The target, a DUF6884 domain-containing protein from Candidatus Methanofastidiosa: MKVLLATACGAKKNKGKMPAIDLYKSSRIKAVYNRKNGADFAVLSAKYGLLYPDRIIKDYEQVLDSRGMHKLMPQVIEFIDKYELIVFFKGGSREEYRELIKQASEAINKPLILIGNRNQEDIGKIEELLLKCTKGDLEKIDEIAPSIETYNLP

The starting design, a 74-residue minibinder: QDNLSPGEMEALAAELRPMLRTILEIMKELARKMDETPGGGSAEIDRISARLRPAIKIYKAKRRRLVRARRAAQ

Predicted structure:
């Protein structure tokens, strides 16, 4: 099963042009990235939408709001369409980011798993979750961690 | 049932690609119109949304059929 692991961007950024994975000062983003375990990884940016970690971007200041969500929706849908399942770490970020990914997945009936309620809670469960997902073993997926929410699962 | 041949599954997948492109273009049109209309909805935004909803519904139904057929073939 082709799986995407993603998490939201952070407010604090290094200045200049650099790969997306290096732009954000947040330790959460790198902690999630380091647990991708062979899955593809993307950062959900308030300005650009979903970005692969090696995408060169310039620092920016932008808060995700409802207008930004509508603007980014086509890009997010097109990005996630390439995958069979989306795993999104929702801890430590504003609700608008998980709402954007939820709405994009609903629009095309894409399976989505949310994990993490706060900061880095349940982050240590990501690798176990991804192992099951890539094998297509989706039974009792919610038992891996208490923060798990599932949408559109087959 | 949705027992499709490999050729029929490929044809359905090929049908789905332009349908998704059309949906994305409608969404881009909607986003542009919303940028032009700060502070509220308009008849044009409503009309674009009305085109979008049935397109998504049809796409989701056909996509679900393809997913089922691919499962049945395993």
């Amino acid at each position: 099963m082709k799986v995407l692991l993603a998490t939201a961007c952070g407010a604090k950024k290094n200045k200049g042009k650099m790969p997306a994975i290096d732009l954000y000062k947040s330790s959460r983003i790198k902690a999630v990235y380091n647990r991708k375990n062979g899955a593809d990884f993307a950062v959900l940016s308030a300005k650009y939408g979903l970005l692969y970690p090696d995408r060169i971007i310039k620092d920016y200041e932008q808060v995700l709001d409802s207008r930004g969500m509508h603007k980014l929706m086509p890009q997010v849908i097109e990005f996630i369409d390439k995958y069979e399942l989306i795993v999104f770490f929702k801890g430590g970020s504003r609700e608008e980011y998980r709402e954007l990914i939820k709405q994009a997945s609903e629009a095309i009936n894409k399976p989505l798993i949310l994990i993490g309620n706060r900061n880095q809670e349940d982050i240590g469960k990501i690798e176990e979750l991804l192992l099951k997902c890539t094998k297509g073993d989706l039974e009792k997926i919610d038992e891996i961690a208490p923060s798990i929410e599932t949408y559109n699962l087959p | 049932q949705d027992n499709l041949s490999p050729g029929e599954m490929e044809a359905l997948a090929a049908e789905l690609r332009p349908m998704l492109r059309t949906i994305l273009e409608i969404m881009k049109e909607l986003a542009r119109k919303m940028d032009e209309t700060p502070g509220g909805g308009s008849a044009e935004i409503d009309r674009i949304s009305a085109r979008l909803r049935p397109a998504i519904k049809i796409y989701k139904a056909k996509r679900r059929r393809l997913v089922r057929a691919r499962r049945a073939a395993q």

The site centred on a target helix bearing R67, H70, M73, P74, I77, E78 and D81, beside the stretch from E106 to K110, with the terminal P154 at its edge. Binder helix 1 lay along the target helix, while helix 2 mainly faced the rest. All structures and outcomes here were computed, not measured, and real binding may differ. Every mutation was in the binder.

## Mutant 1

L20→N, K28→V and M34→D replaced helix 1 residues that lay against the target's D81, P74 and H70, respectively. Predicted binding got much worse, and the binder could not be placed reliably. Losing two hydrophobic side chains may have been costly, but the mutations were not separated.

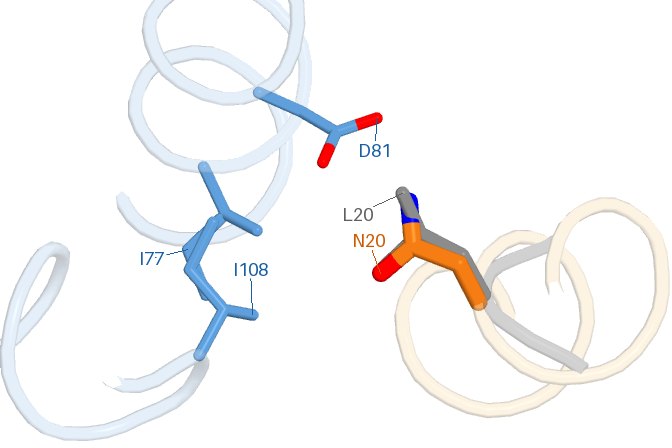
L20→N overlaid on the earlier pose, with the old side chain gray, the new one orange, and target I77, D81 and I108 blue. Only one of the repeated predictions is pictured each time, with dashes for its possible hydrogen bonds; the description keeps to bonds found in a majority of the models.

## Mutant 2

L24→F, K28→R and K60→R came next. L24 had touched target P74, I77 and E78; K28 had touched P74; and K60 had formed a salt bridge with E106. By the model's reckoning, this was a far weaker binder than the starting design. No dependable pose emerged to show why.

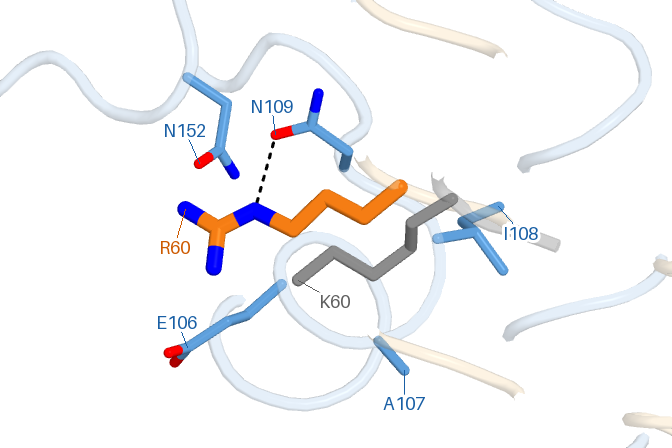
K60→R beside target E106 through N109.

## Mutant 3

L20→Q, Y59→F and R63→H altered residues that met target D81 through packing, a hydrogen bond and a salt bridge, respectively. Relative to the starting design, the predicted interaction was weaker. Q20 hydrogen-bonded to D81, but F59 lacked the hydroxyl to do so and H63 turned to target N109. The new bonds probably did not repay those lost.

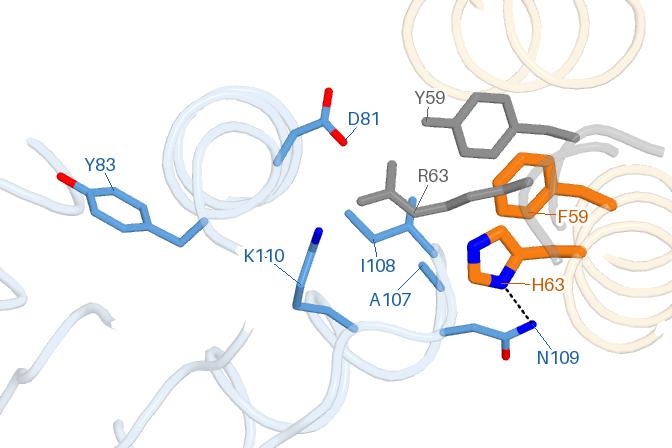
R63→H and Y59→F near target D81, I108 and N109.

## Mutant 4

I56→Q changed a helix 2 residue that rested on target A107. Predicted binding improved, and this mutant became the current lead. Glutamine only grazed A107, so the contacts did not explain the gain.

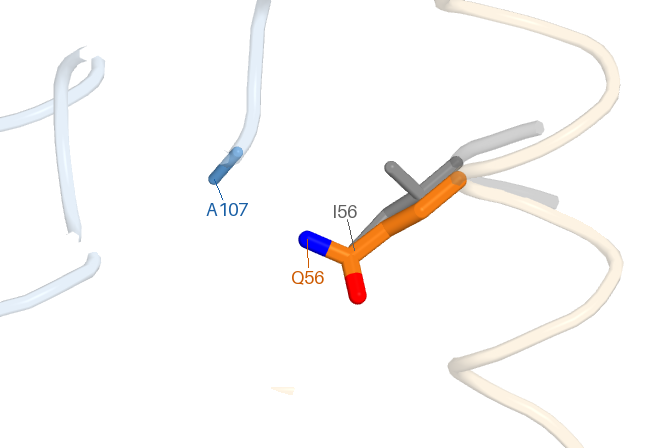
I56→Q beside target A107.

## Mutant 5

M27→W, M34→L and K60→R were combined. On the target, M27 had touched M73 and I77, M34 had touched H70, and K60 had lain along E106 through N109. Modelled recognition was better, and all three mutations were kept. W27 added target H70 and P74, L34 added R67 and K71, and R60 retained a hydrogen bond to the E106 backbone. Fuller coverage of the target helix was a plausible cause.

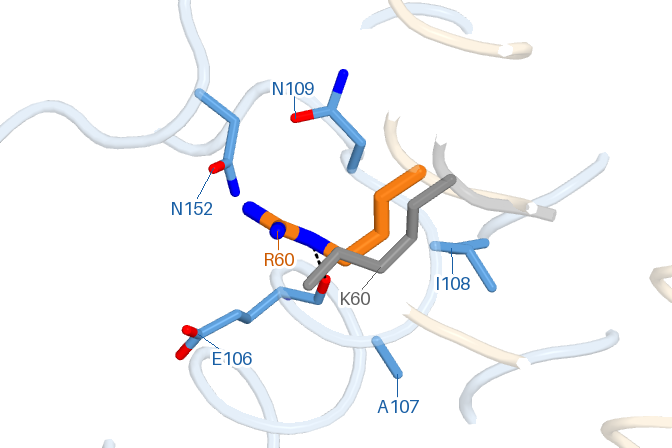
K60→R against target E106, A107, I108 and N109.

## Mutant 6

R71→W replaced a residue late in helix 2 that leaned on target P154. Predicted binding stayed about where it was, and R71 was retained. The tryptophan also reached target M1, P111, L138 and L153, but this extra peripheral contact apparently brought no net benefit.

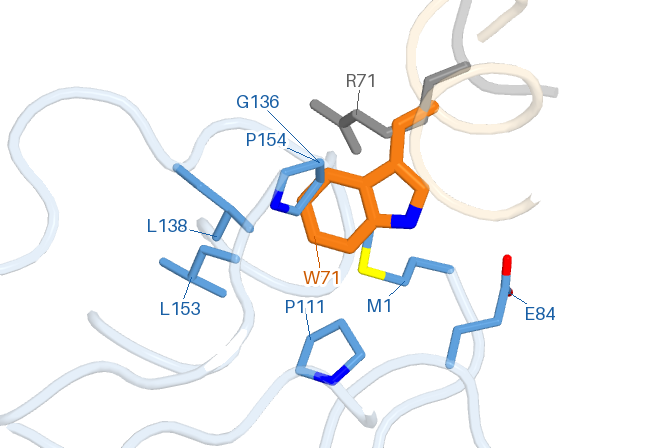
R71→W among target M1, P111, L138, L153 and P154.

## Mutant 7

The reversions W27→M and R60→K accompanied A55→L. W27 had spanned target H70, M73, P74 and I77, R60 had followed E106 through N109, and A55 had no stable partner. The model rated this a weaker binder than the current lead. K60 made a salt bridge with target E106, but M27 kept only I77 and L55 found no lasting contact. Lost packing at position 27 was the likeliest cause.

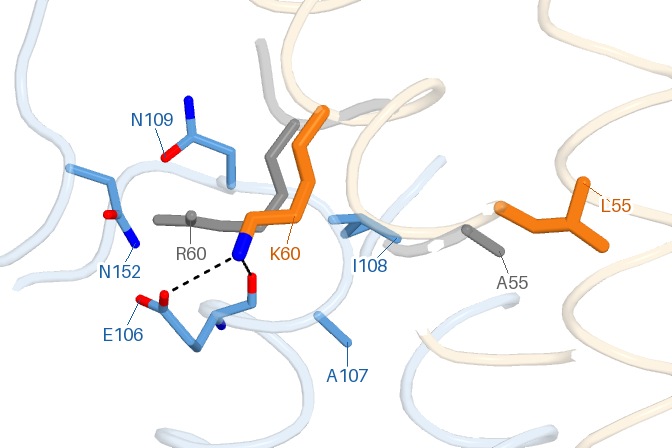
R60→K and A55→L, with target E106 through N109.

## Mutant 8

L20→F, S49→R and R71→L were made together. L20 had touched target D81, S49 nothing consistently, and R71 target P154. Relative to the current lead, the computed interaction was stronger, and all three were carried forward. F20 reached target I77 and I108 as well as D81, R49 brushed H70, and L71 stayed on P154. An aromatic ring bridging the isoleucines could account for the gain, although it was not tested alone.

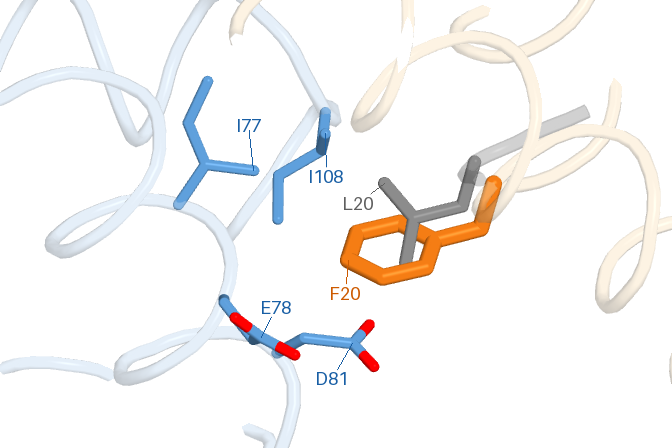
L20→F near target I77, D81 and I108.

## Mutant 9

K28→R, L34→K and D35→R made helix 1 more positive. K28 had contacted target P74, L34 had met R67 and H70, and D35 had skimmed R67 and K71. Predicted binding was sharply reduced. R28 gained a salt bridge with target E78, but R35 had no stable partner and the binder shifted. Repulsion from the basic R67 and K71 may have contributed.

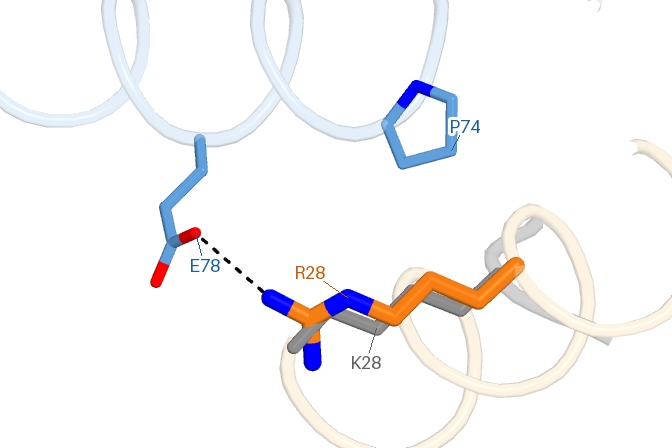
K28→R beside target P74 and E78.

## Mutant 10

F20→L, L24→V and R64→M followed. F20 and L24 had shared target I77, among other contacts, and R64 had grazed N109. Modelled recognition was essentially intact, and the lead was unchanged. Both smaller residues lost I77, while M64 settled against target N109, L153 and P154. These losses and gains may have cancelled.

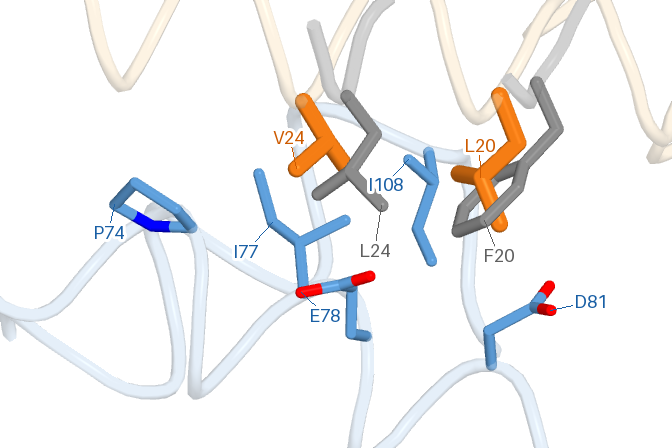
F20→L and L24→V facing target P74, I77, E78, D81 and I108.

## Mutant 11

W27→M, now alone, removed a ring that lay on target M73, I77 and A107. Predicted binding got much worse. Methionine reached only I77, and binder L24 and Q56 lost their contacts with target I77 and A107, respectively. The broad indole probably both covered this nonpolar patch and helped seat its neighbours.

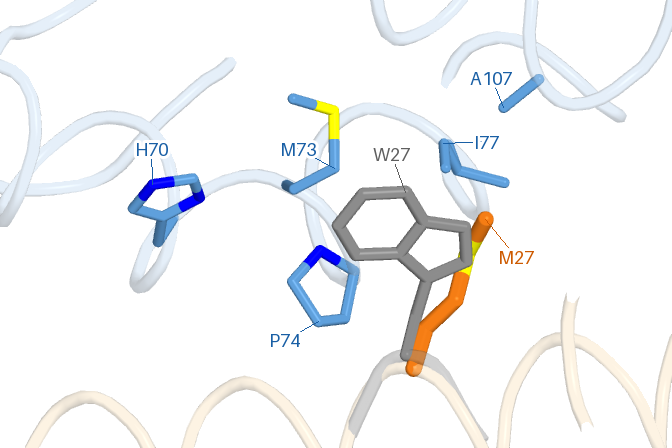
W27→M near target M73, I77 and A107.

## Mutant 12

T37→Q in the loop joined R64→S and R68→F in helix 2. The T37 backbone had hydrogen-bonded to target R67, R64 had brushed N109, and R68 had rested on P154. By the model's reckoning, this mutant bound more weakly than the current lead. S64 still brushed N109, but Q37 and F68 made no lasting contact, which may have loosened both ends of the interface.

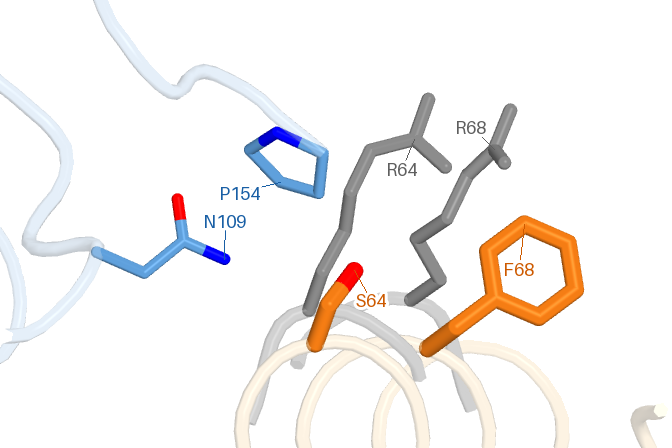
R64→S and R68→F, with target N109 and P154.

## Mutant 13

L24→F alone enlarged a side chain nestled among target P74, I77 and E78. Relative to the current lead, the predicted interaction was far weaker, with no trustworthy pose. The ring was probably too bulky for this space, which could also explain mutant 2.

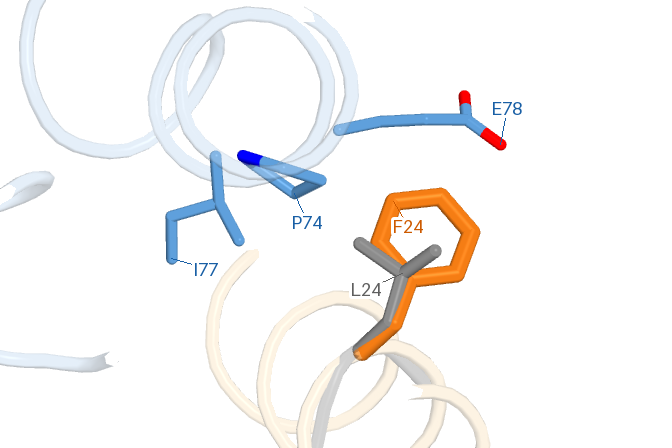
L24→F beside target P74, I77 and E78.

## Mutant 14

F20→L, Y59→K and L71→K were combined. F20 had touched target I77, D81 and I108, Y59 had touched I108, and L71 had touched P154. Computed binding fell steeply. The binder moved: L20 kept only target I108, K59 paired with E106, and K71 left P154. Lysines may have been poor substitutes at these nonpolar contacts.

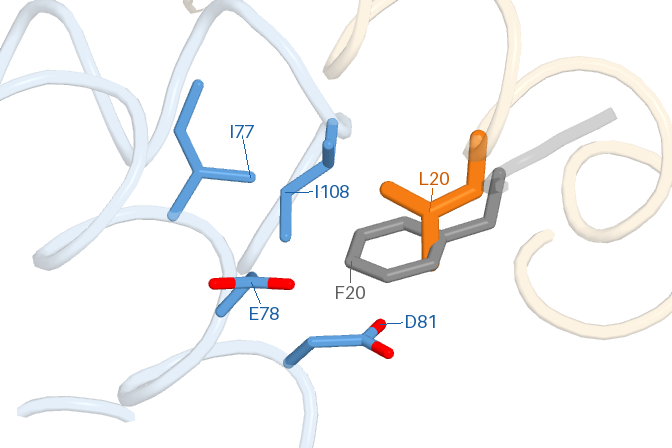
F20→L near target I77, D81 and I108.

## Mutant 15

F20→D, K28→L and R63→Q replaced the ring beside target D81, a contact with P74, and a hydrogen bond donor to the N109 backbone. Modelled recognition was far poorer, and the binder's position became uncertain. Aspartate probably sacrificed packing while repelling D81, though the other mutations may have contributed.

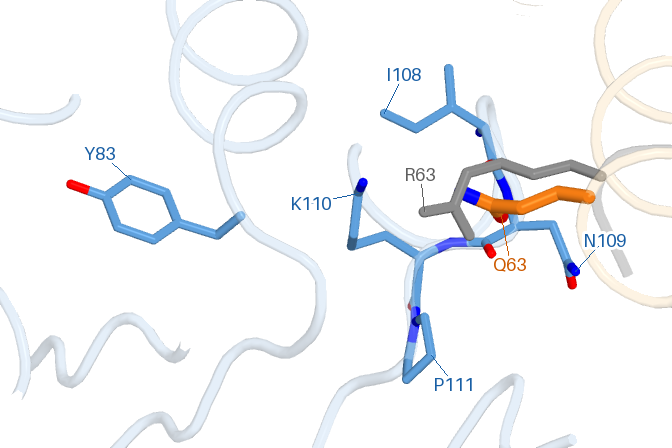
R63→Q overlaid on the earlier pose, near target Y83, N109 and K110.

## Mutant 16

F20→I came with D35→E and P38→I. F20 had bridged target I77, D81 and I108, while D35 and P38 had lightly touched R67. Predicted binding got much worse. E35 gained a salt bridge with R67, but I20 kept only D81 and I38 had no stable partner. The branched isoleucine may have fitted poorly at position 20, or losing proline may have loosened the loop.

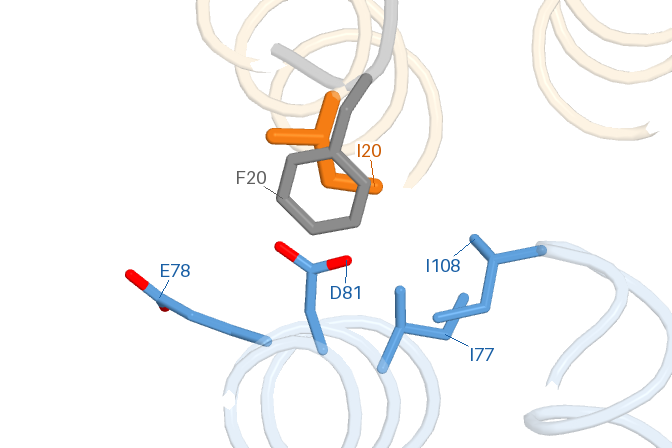
F20→I near target I77, D81 and I108.

## The resulting design

Mutant 8 was the best overall and was predicted to bind far better than the start. It carried L20→F, M27→W, M34→L, S49→R, I56→Q, K60→R and R71→L.

Its sequence: QDNLSPGEMEALAAELRPMFRTILEIWKELARKLDETPGGGSAEIDRIRARLRPAQKIYRAKRRRLVRARLAAQ

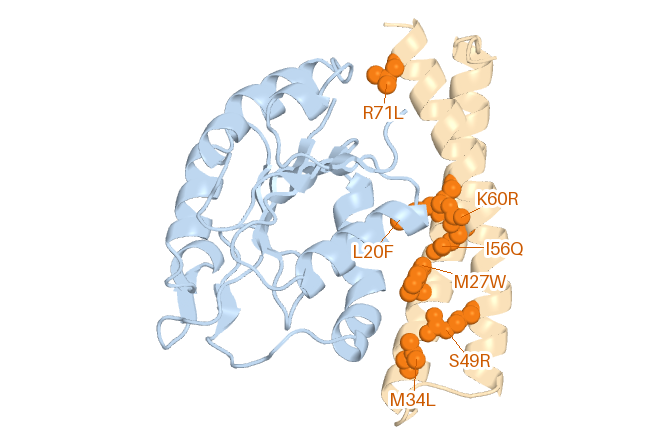
The final complex, with the target pale blue, the binder pale orange, and side chains that differ from the start as orange spheres.

The predictions favored a hydrophobic face on binder helix 1, sized to fit around target I77. The clearest preferences were tryptophan over methionine at 27 and leucine over phenylalanine at 24. Phenylalanine at 20 and leucine at 34 were supported only in combination, and leucine at 20 with valine at 24 was tolerated alongside R64→M. The backbone at binder positions 34 and 37 held target R67.

On helix 2, the predictions favored glutamine over isoleucine at 56. The best design also set Y59 against target I108, the long side chains of R60 and R63 along target E106 through K110, and V67, R68 and L71 around target P154. Tryptophan at 71 offered no clear advantage over arginine.

Combinations to avoid, by these predictions, put polar or acidic residues at binder position 20, positive charge at 34 and 35, or lysines at 59 and 71. New salt bridges did not rescue mutants that lost nonpolar packing or shifted on the target.